# Reading a nanobody's interface with TonB

The starting design is a nanobody that sits against a short helix and nearby loops of TonB, an energy transducer from Rhodanobacteraceae. All structures and binding outcomes here are computational estimates, and none has been measured.

Target sequence: MSVAATPTPPAPPAAPVDIAPSQDISYNNRQPPRYPISAVRQHQQGTVYLLVLVSPDGSVQDVKVDQSSGYRDLDRAAIEAARKWKFNPGSQDGKPVGGWVKVPVQFKLSDLGF

Starting nanobody: EVQLVESGGGLVQPGGSLRLSCAASGVTLSNSDAGWFRQAPGKGREFVATHEYYGGEWRTNYADSVKGRFTISRDNAGNSVYLQMNSLRAEDTAVYYCLFDLKYGDGSNPPGNYWGQGTQVTVSS

The two are predicted to dock like this:
Amino acid sequence: MSVAATPTPPAPPAAPVDIAPSQDISYNNRQPPRYPISAVRQHQQGTVYLLVLVSPDGSVQDVKVDQSSGYRDLDRAAIEAARKWKFNPGSQDGKPVGGWVKVPVQFKLSDLGF
Amino acid sequence: EVQLVESGGGLVQPGGSLRLSCAASGVTLSNSDAGWFRQAPGKGREFVATHEYYGGEWRTNYADSVKGRFTISRDNAGNSVYLQMNSLRAEDTAVYYCLFDLKYGDGSNPPGNYWGQGTQVTVSS
Repeated sequence: MSVAATPTPPAPPAAPVDIAPSQDISYNNRQPPRYPISAVRQHQQGTVYLLVLVSPDGSVQDVKVDQSSGYRDLDRAAIEAARKWKFNPGSQDGKPVGGWVKVPVQFKLSDLGF
Repeated sequence: EVQLVESGGGLVQPGGSLRLSCAASGVTLSNSDAGWFRQAPGKGREFVATHEYYGGEWRTNYADSVKGRFTISRDNAGNSVYLQMNSLRAEDTAVYYCLFDLKYGDGSNPPGNYWGQGTQVTVSS
């Protein structure tokens, strides 16, 4: 296996930039969280802030609630959704790396077509 | 393709009865929590009745304004949910929507909320 990053003349090499993992917005828009009927019934809305541990391949390794929405059903639905999402892995020295990502997950009844 | 089709709405006098039906195709009721919601003119949408699995059992919930008058029921074999509405009042006038909350998917559909198009109920003398 050849070492990556053989420089190409004549362009000067750019310094590597370390990049933290991030959400893949295009994928996650296709896999939105489910809005639990219990929360719809009780008119519950809010934002769950998650800490998501991303593996170097972009998959989800762990999900924790950083800040609760105040409603257990919304928090659980956010966790369930996030476990199935895809993330862009971070980059260190040009190689993919994992890491923690803070992800807000908003539940608004207006998004249900109300 | 998922479709939830409500039927049974219409014009009825106060004190009358209607039975709403919500027939689903392309999505499976037996794996879903289900409910009825309504929206009266000039008001926000509100919960009417639900049939949900939580706490290890199936539970029925009713809004206080309809308890004793409305009954939700489910027919898993017919993939349908019903709302029997008795002793109707003018304040029950609204568009009624059914909802299937598919918690785990059904092989063809992802988990999510599936809504019907609504059926009008008008209670007037």

Numbering runs sequentially along each chain, with no antibody scheme. On the target helix, I37 is surrounded by binder residues D33, F37, T50, E52, L99 and D101. Target R41 forms a salt bridge with binder E52 and lies against binder F47, T50 and N61. In the loop before the helix, target R34 meets binder D101 and K103, while target Y35 meets binder N113. Farther along the chain, target F114 rests against the nanobody's framework residues R45 and W115.

Each mutant is built on the best design so far, called the template, and compared with it.

## CDR3 at the start of the target helix

What does D101Q do? Binder D101 lies against target R34 and I37, making a salt bridge to the arginine and a hydrogen bond to the isoleucine's backbone.

Result: The change is predicted to weaken binding greatly, and the starting design remains the template. The mutant cannot be placed reliably, so its contacts are unknown. Glutamine is longer and uncharged, which suggests a cost in both fit and attraction to R34.

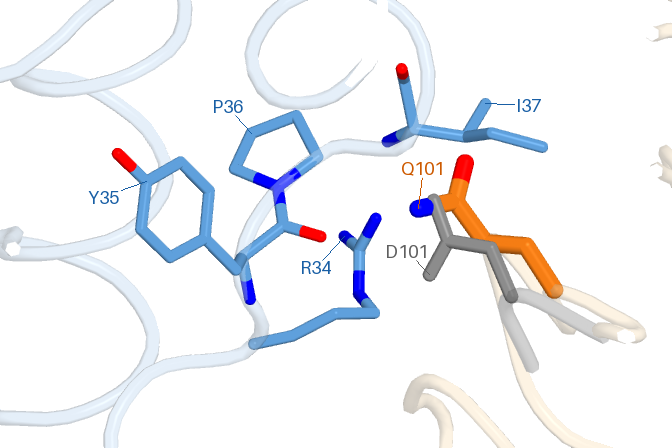
D101Q beside target R34, Y35, P36 and I37, with the old side chain in gray, the new one in orange and target residues in blue. Dashes in these pictures mark polar contacts in a single prediction; a bond that most other predictions lack is treated as absent in the text.

What about L99M, where the binder's leucine rests against target I37?

Result: Predicted affinity is higher, and this mutant becomes the template. M99 still meets I37, and binder N113 gains contact with target R34. Methionine is hydrophobic like leucine but unbranched and more flexible, so it may settle more comfortably against the isoleucine.

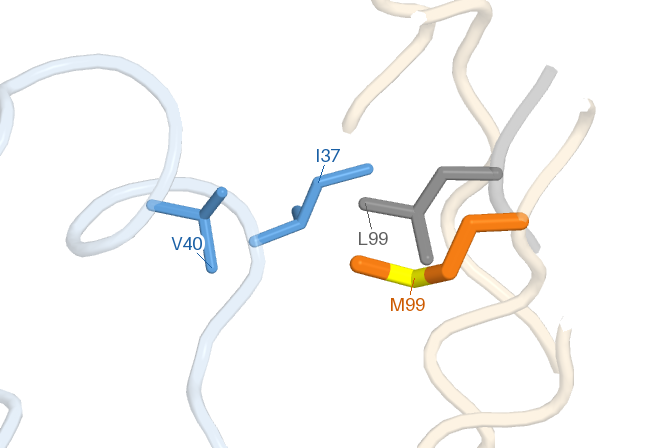
L99M with target I37 and V40.

How does D101W fare, with tryptophan replacing the aspartate that pairs with target R34 and bonds to the I37 backbone?

Result: Predicted affinity is far lower, so the change is dropped. No dependable pose emerges. The large ring cannot supply a salt bridge, and it may also crowd the start of the helix.

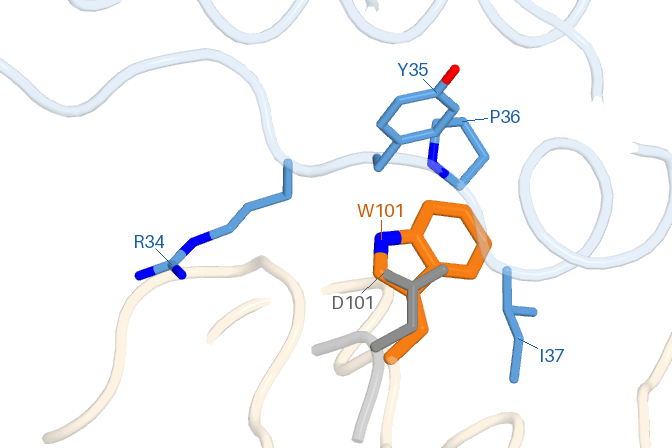
D101W with target R34, Y35, P36 and I37.

Binder G112 only grazes target R34. What happens when G112Y gives it an aromatic side chain?

Result: G112Y is predicted to strengthen binding and joins L99M in the template. The tyrosine lies against target P32. Aromatic rings often pack well on proline, so this added surface is a plausible source of the gain.

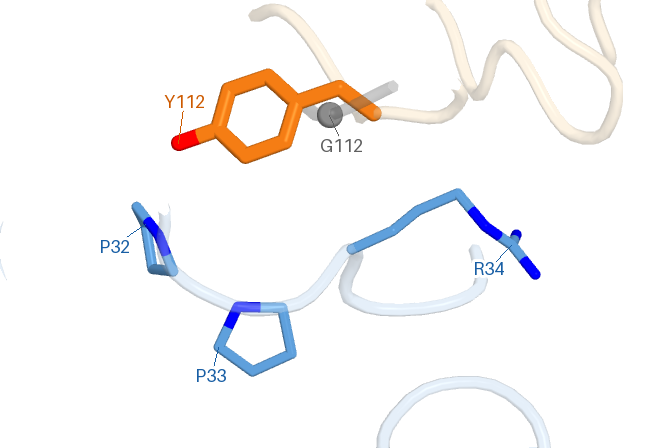
G112Y with target P32, P33 and R34.

## CDR1 and CDR2 near the helix

What follows from G35L+Y54I? In the template, binder G35 in CDR1 brushes target I37, and Y54 in CDR2 brushes target R41.

Result: The pair is predicted to weaken binding sharply, and neither change is kept. L35 now presses on I37, while I54 has no stable target contact. Binder D33 loses I37, binder F47 takes over from F37 against target I37 and V40, and binder T50 gains a hydrogen bond to R41. This looks like a helix shifted by added bulk, but the mutant does not separate the two changes.

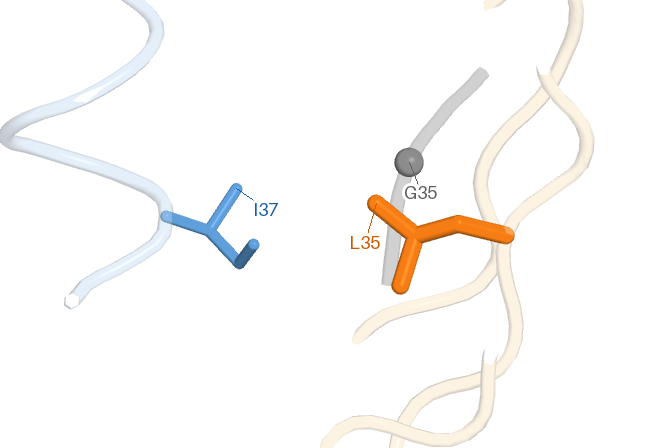
G35L with target I37.

Does N31G matter, given that this CDR1 asparagine has no lasting contact with the target?

Result: Predicted affinity is about the same, and the template stands. Glycine makes no lasting contact either, so the side chain probably contributes little to the interface.

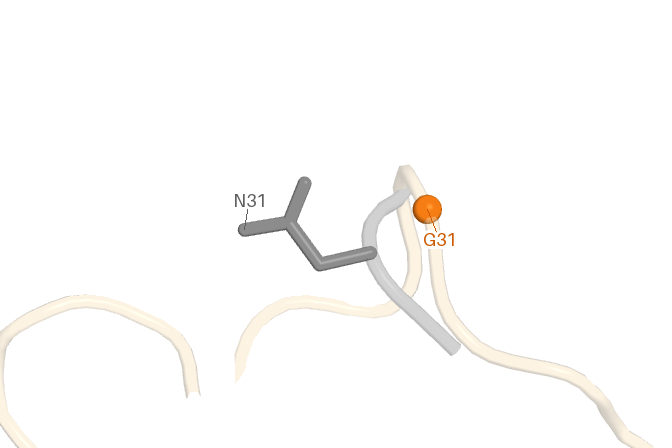
N31G, with no target residue near enough to draw.

## Around target R34 and R41

Suppose D101S shortens the side chain that reaches target R34 and the I37 backbone. What then?

Result: Predicted affinity is lower, and D101 stays. Serine hydrogen-bonds to R34, but the salt bridge and the bond to I37 are gone. Binder F37 also loses target I37, and binder N113 no longer packs against target Y35. A neutral hydrogen bond seems to replace only part of what aspartate provides.

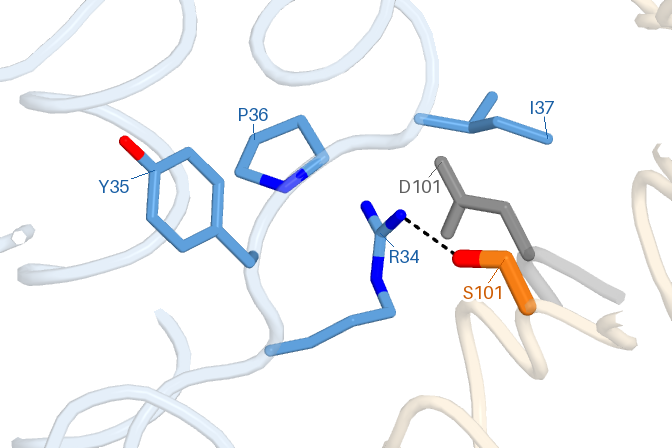
D101S with target R34, Y35, P36 and I37.

What does Y54S do by removing the binder ring that skims target R41?

Result: Predicted binding is essentially unchanged, and the template keeps Y54. Serine has no persistent target contact, so the ring appears dispensable. That casts suspicion on G35L in the earlier pair, although serine is not a test of isoleucine.

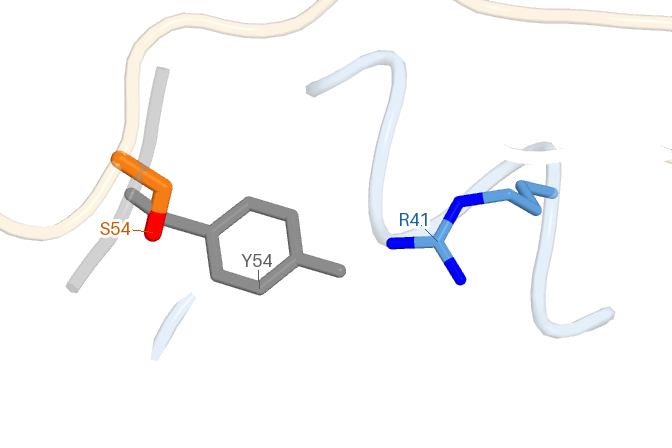
Y54S with target R41.

How does D101W behave in a template that now carries Y112? The aspartate being replaced still holds target R34 and the I37 backbone.

Result: It is again predicted to weaken binding greatly and is discarded. The complex has no trustworthy pose, and Y112 apparently cannot make up for the missing aspartate.

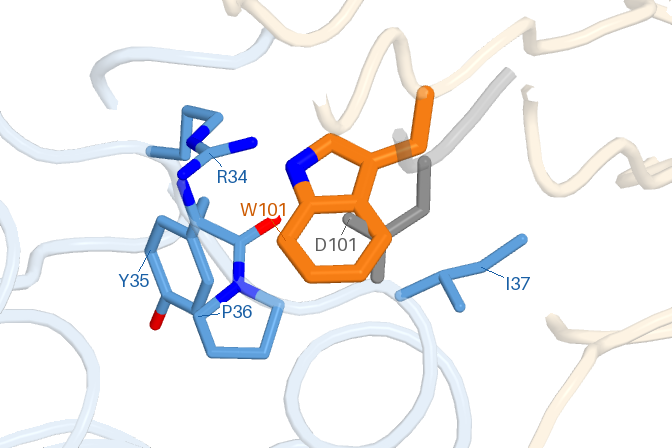
D101W beside target R34, Y35, P36 and I37.

Binder Y53 in CDR2 has no consistent contact with the target. What comes of enlarging it through Y53W?

Result: Predicted affinity hardly moves, so the template is retained. Tryptophan finds no regular partner either, probably because this position lies too far from the target.

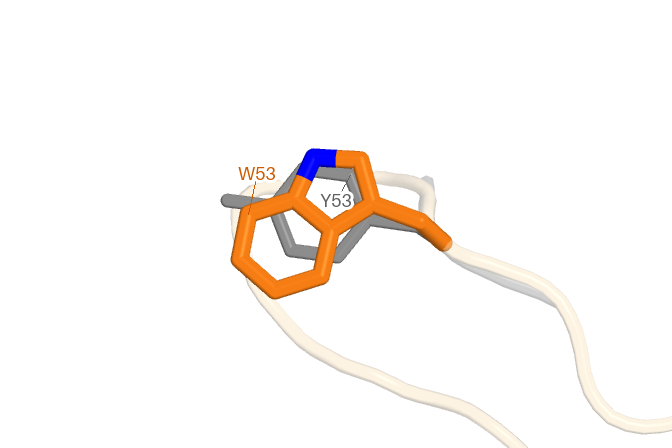
Y53W, with no target residue close enough to show.

## The far end of CDR3

What should we expect of S108D+P111A? Binder S108 has no stable target contact, while P111 rests on target E80 and hydrogen-bonds through its backbone to target K84.

Result: The pair leaves predicted binding about level and is not carried forward. D108 finds no stable partner, and A111 only brushes target R34 and K84. The proline's contacts therefore seem to matter little, unless the two changes offset each other.

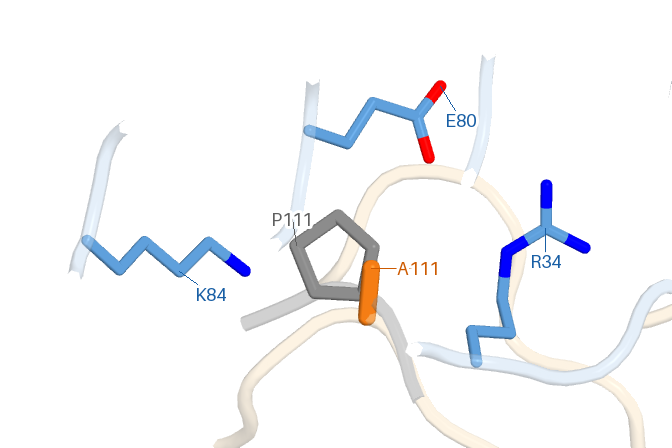
P111A with target R34, E80 and K84.

Binder N113 lies against target R34 and Y35 and hydrogen-bonds to the Y35 backbone. How does N113R fare?

Result: Predicted affinity falls steeply, and N113 stays. With no reliable pose, the reason can only be inferred. Arginine may be too long to preserve the backbone bond, and it would bring positive charge close to target R34.

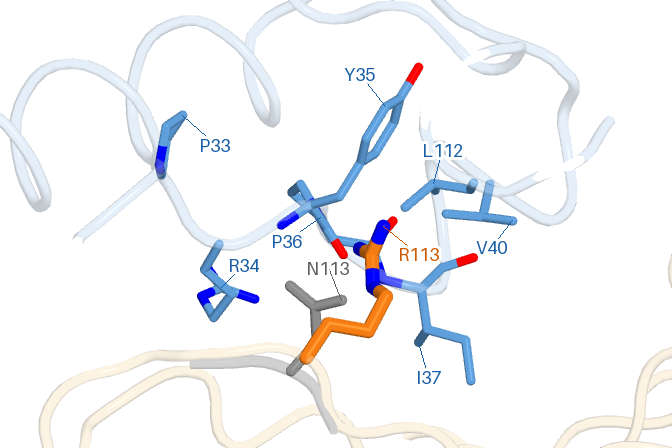
N113R laid onto the earlier design's pose, with target P33, R34, Y35, P36, I37, V40 and L112.

## CDR1 facing target I37

What does A34L do at a binder position that makes only glancing contact with target I37?

Result: There is no appreciable change in predicted affinity, and the template holds. Leucine also just grazes I37, suggesting that its extra bulk is not directed at the target.

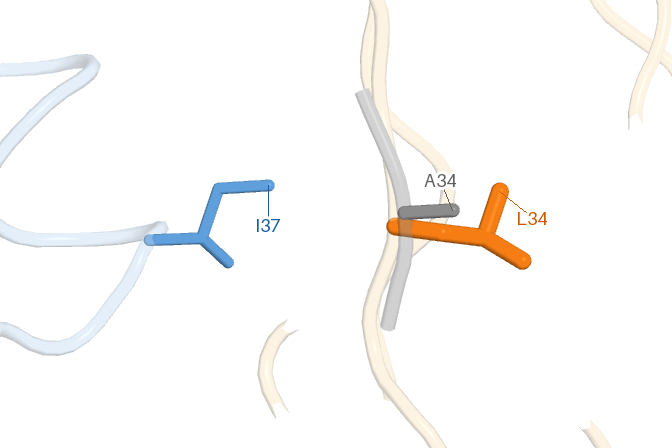
A34L with target I37.

Next door, binder G35 also skims target I37. What happens with G35M?

Result: Predicted binding stays about the same, so glycine is kept. M35 reaches target I37, V40 and F114, while binder R45 gains target G113 and binder W115 gains target L112. However, binder F37 loses I37 and V40, so the new packing may simply replace the old. Bulk at position 35 can evidently be tolerated in the model, and size alone does not explain G35L+Y54I.

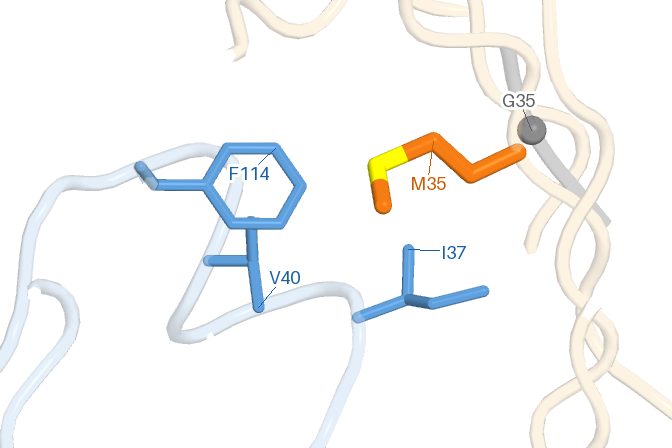
G35M with target I37, V40 and F114.

## CDR3 beside target R34

What about L102K+P111A? Binder L102 lightly touches target R34, and P111 has its packing against target E80 and its backbone bond to target K84.

Result: Together the changes are predicted to strengthen binding, and both enter the template. K102 only grazes R34, and A111 only grazes R34 and K84, so these contacts do not explain the gain. P111A also appears in the neutral pair with S108D, but neither it nor L102K is tested alone, so the credit stays with the combination.

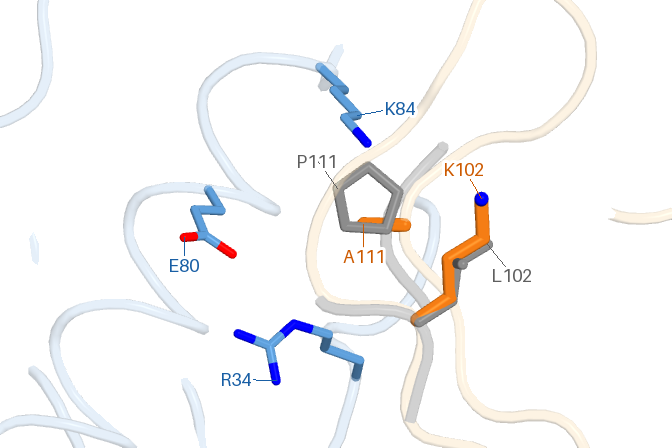
L102K+P111A with target R34, E80 and K84.

In this template, binder D101 touches target P36 as well as bonding to R34 and the I37 backbone. What does D101V do?

Result: Predicted affinity is much lower, and the change is set aside. Valine makes only faint contact with R34 and I37, and binder K103 loses R34. Binder P110 and Y112 pick up target Q31 and P32, respectively, but that outlying packing apparently cannot replace the aspartate's polar bonds.

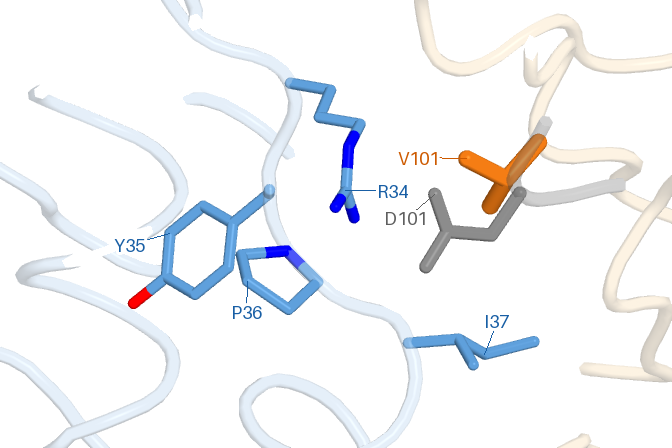
D101V with target R34, Y35, P36 and I37.

And D101N, which puts an amide of nearly the same shape in place of the carboxylate bonded to target R34 and the I37 backbone?

Result: This too is predicted to weaken binding greatly, leaving the template as it is. N101 still lies against R34 and I37 and hydrogen-bonds to R34, but the salt bridge is gone and its backbone partner is now target Y35. Binder E52 loses target S38 and binder K103 loses R34, while Y112 gains target P32. Because the shape changes so little, the lost negative charge is the likeliest cause, an explanation that fits every replacement tried here.

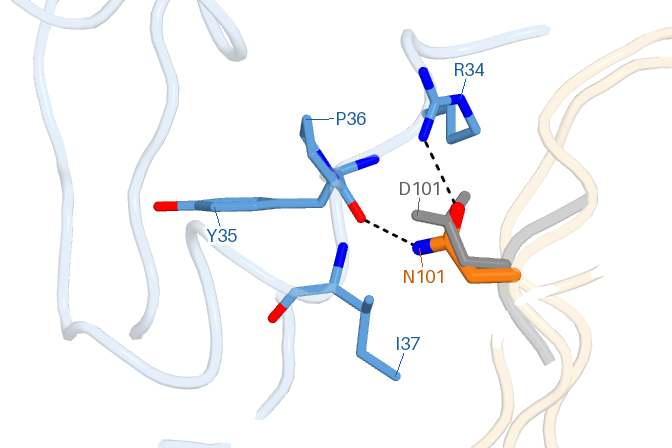
D101N with target R34, Y35, P36 and I37.

## The whole interface

The best design carries L99M+L102K+P111A+G112Y. Its predicted affinity is far higher than that of the starting design, and its interface is modelled with moderate confidence.

Final nanobody: EVQLVESGGGLVQPGGSLRLSCAASGVTLSNSDAGWFRQAPGKGREFVATHEYYGGEWRTNYADSVKGRFTISRDNAGNSVYLQMNSLRAEDTAVYYCMFDKKYGDGSNPAYNYWGQGTQVTVSS

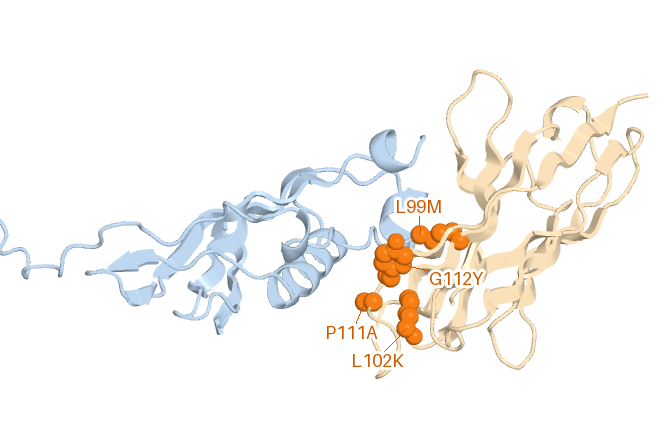
The final complex, with the target in pale blue, the binder in pale orange and the side chains that differ from the start as orange spheres.

The predictions favor short polar side chains against the target loop that leads into the helix. Binder position 101 calls for aspartate, which pairs with target R34 while accepting a hydrogen bond from the I37 backbone. Asparagine at binder position 113 suits the neighboring backbone of target Y35.

Around target I37, they favor close hydrophobic packing from binder F37 and a flexible methionine at 99. The modelled interface also uses acidic E52 against target R41, and framework F37, R45 and W115 against target F114, although no mutant tests those binder residues. Tyrosine is preferred to glycine at binder position 112, even though its contact with target P32 does not persist in the final design. K102 and A111 are supported as a pair.

The predictions argue against replacing D101 with a neutral residue, even one of matching shape, and against N113R or the combination G35L+Y54I. They show little to gain from the single changes tried at binder positions 31, 34, 53 and 54, or from added packing at 35 that comes at the expense of F37's contacts with the target helix.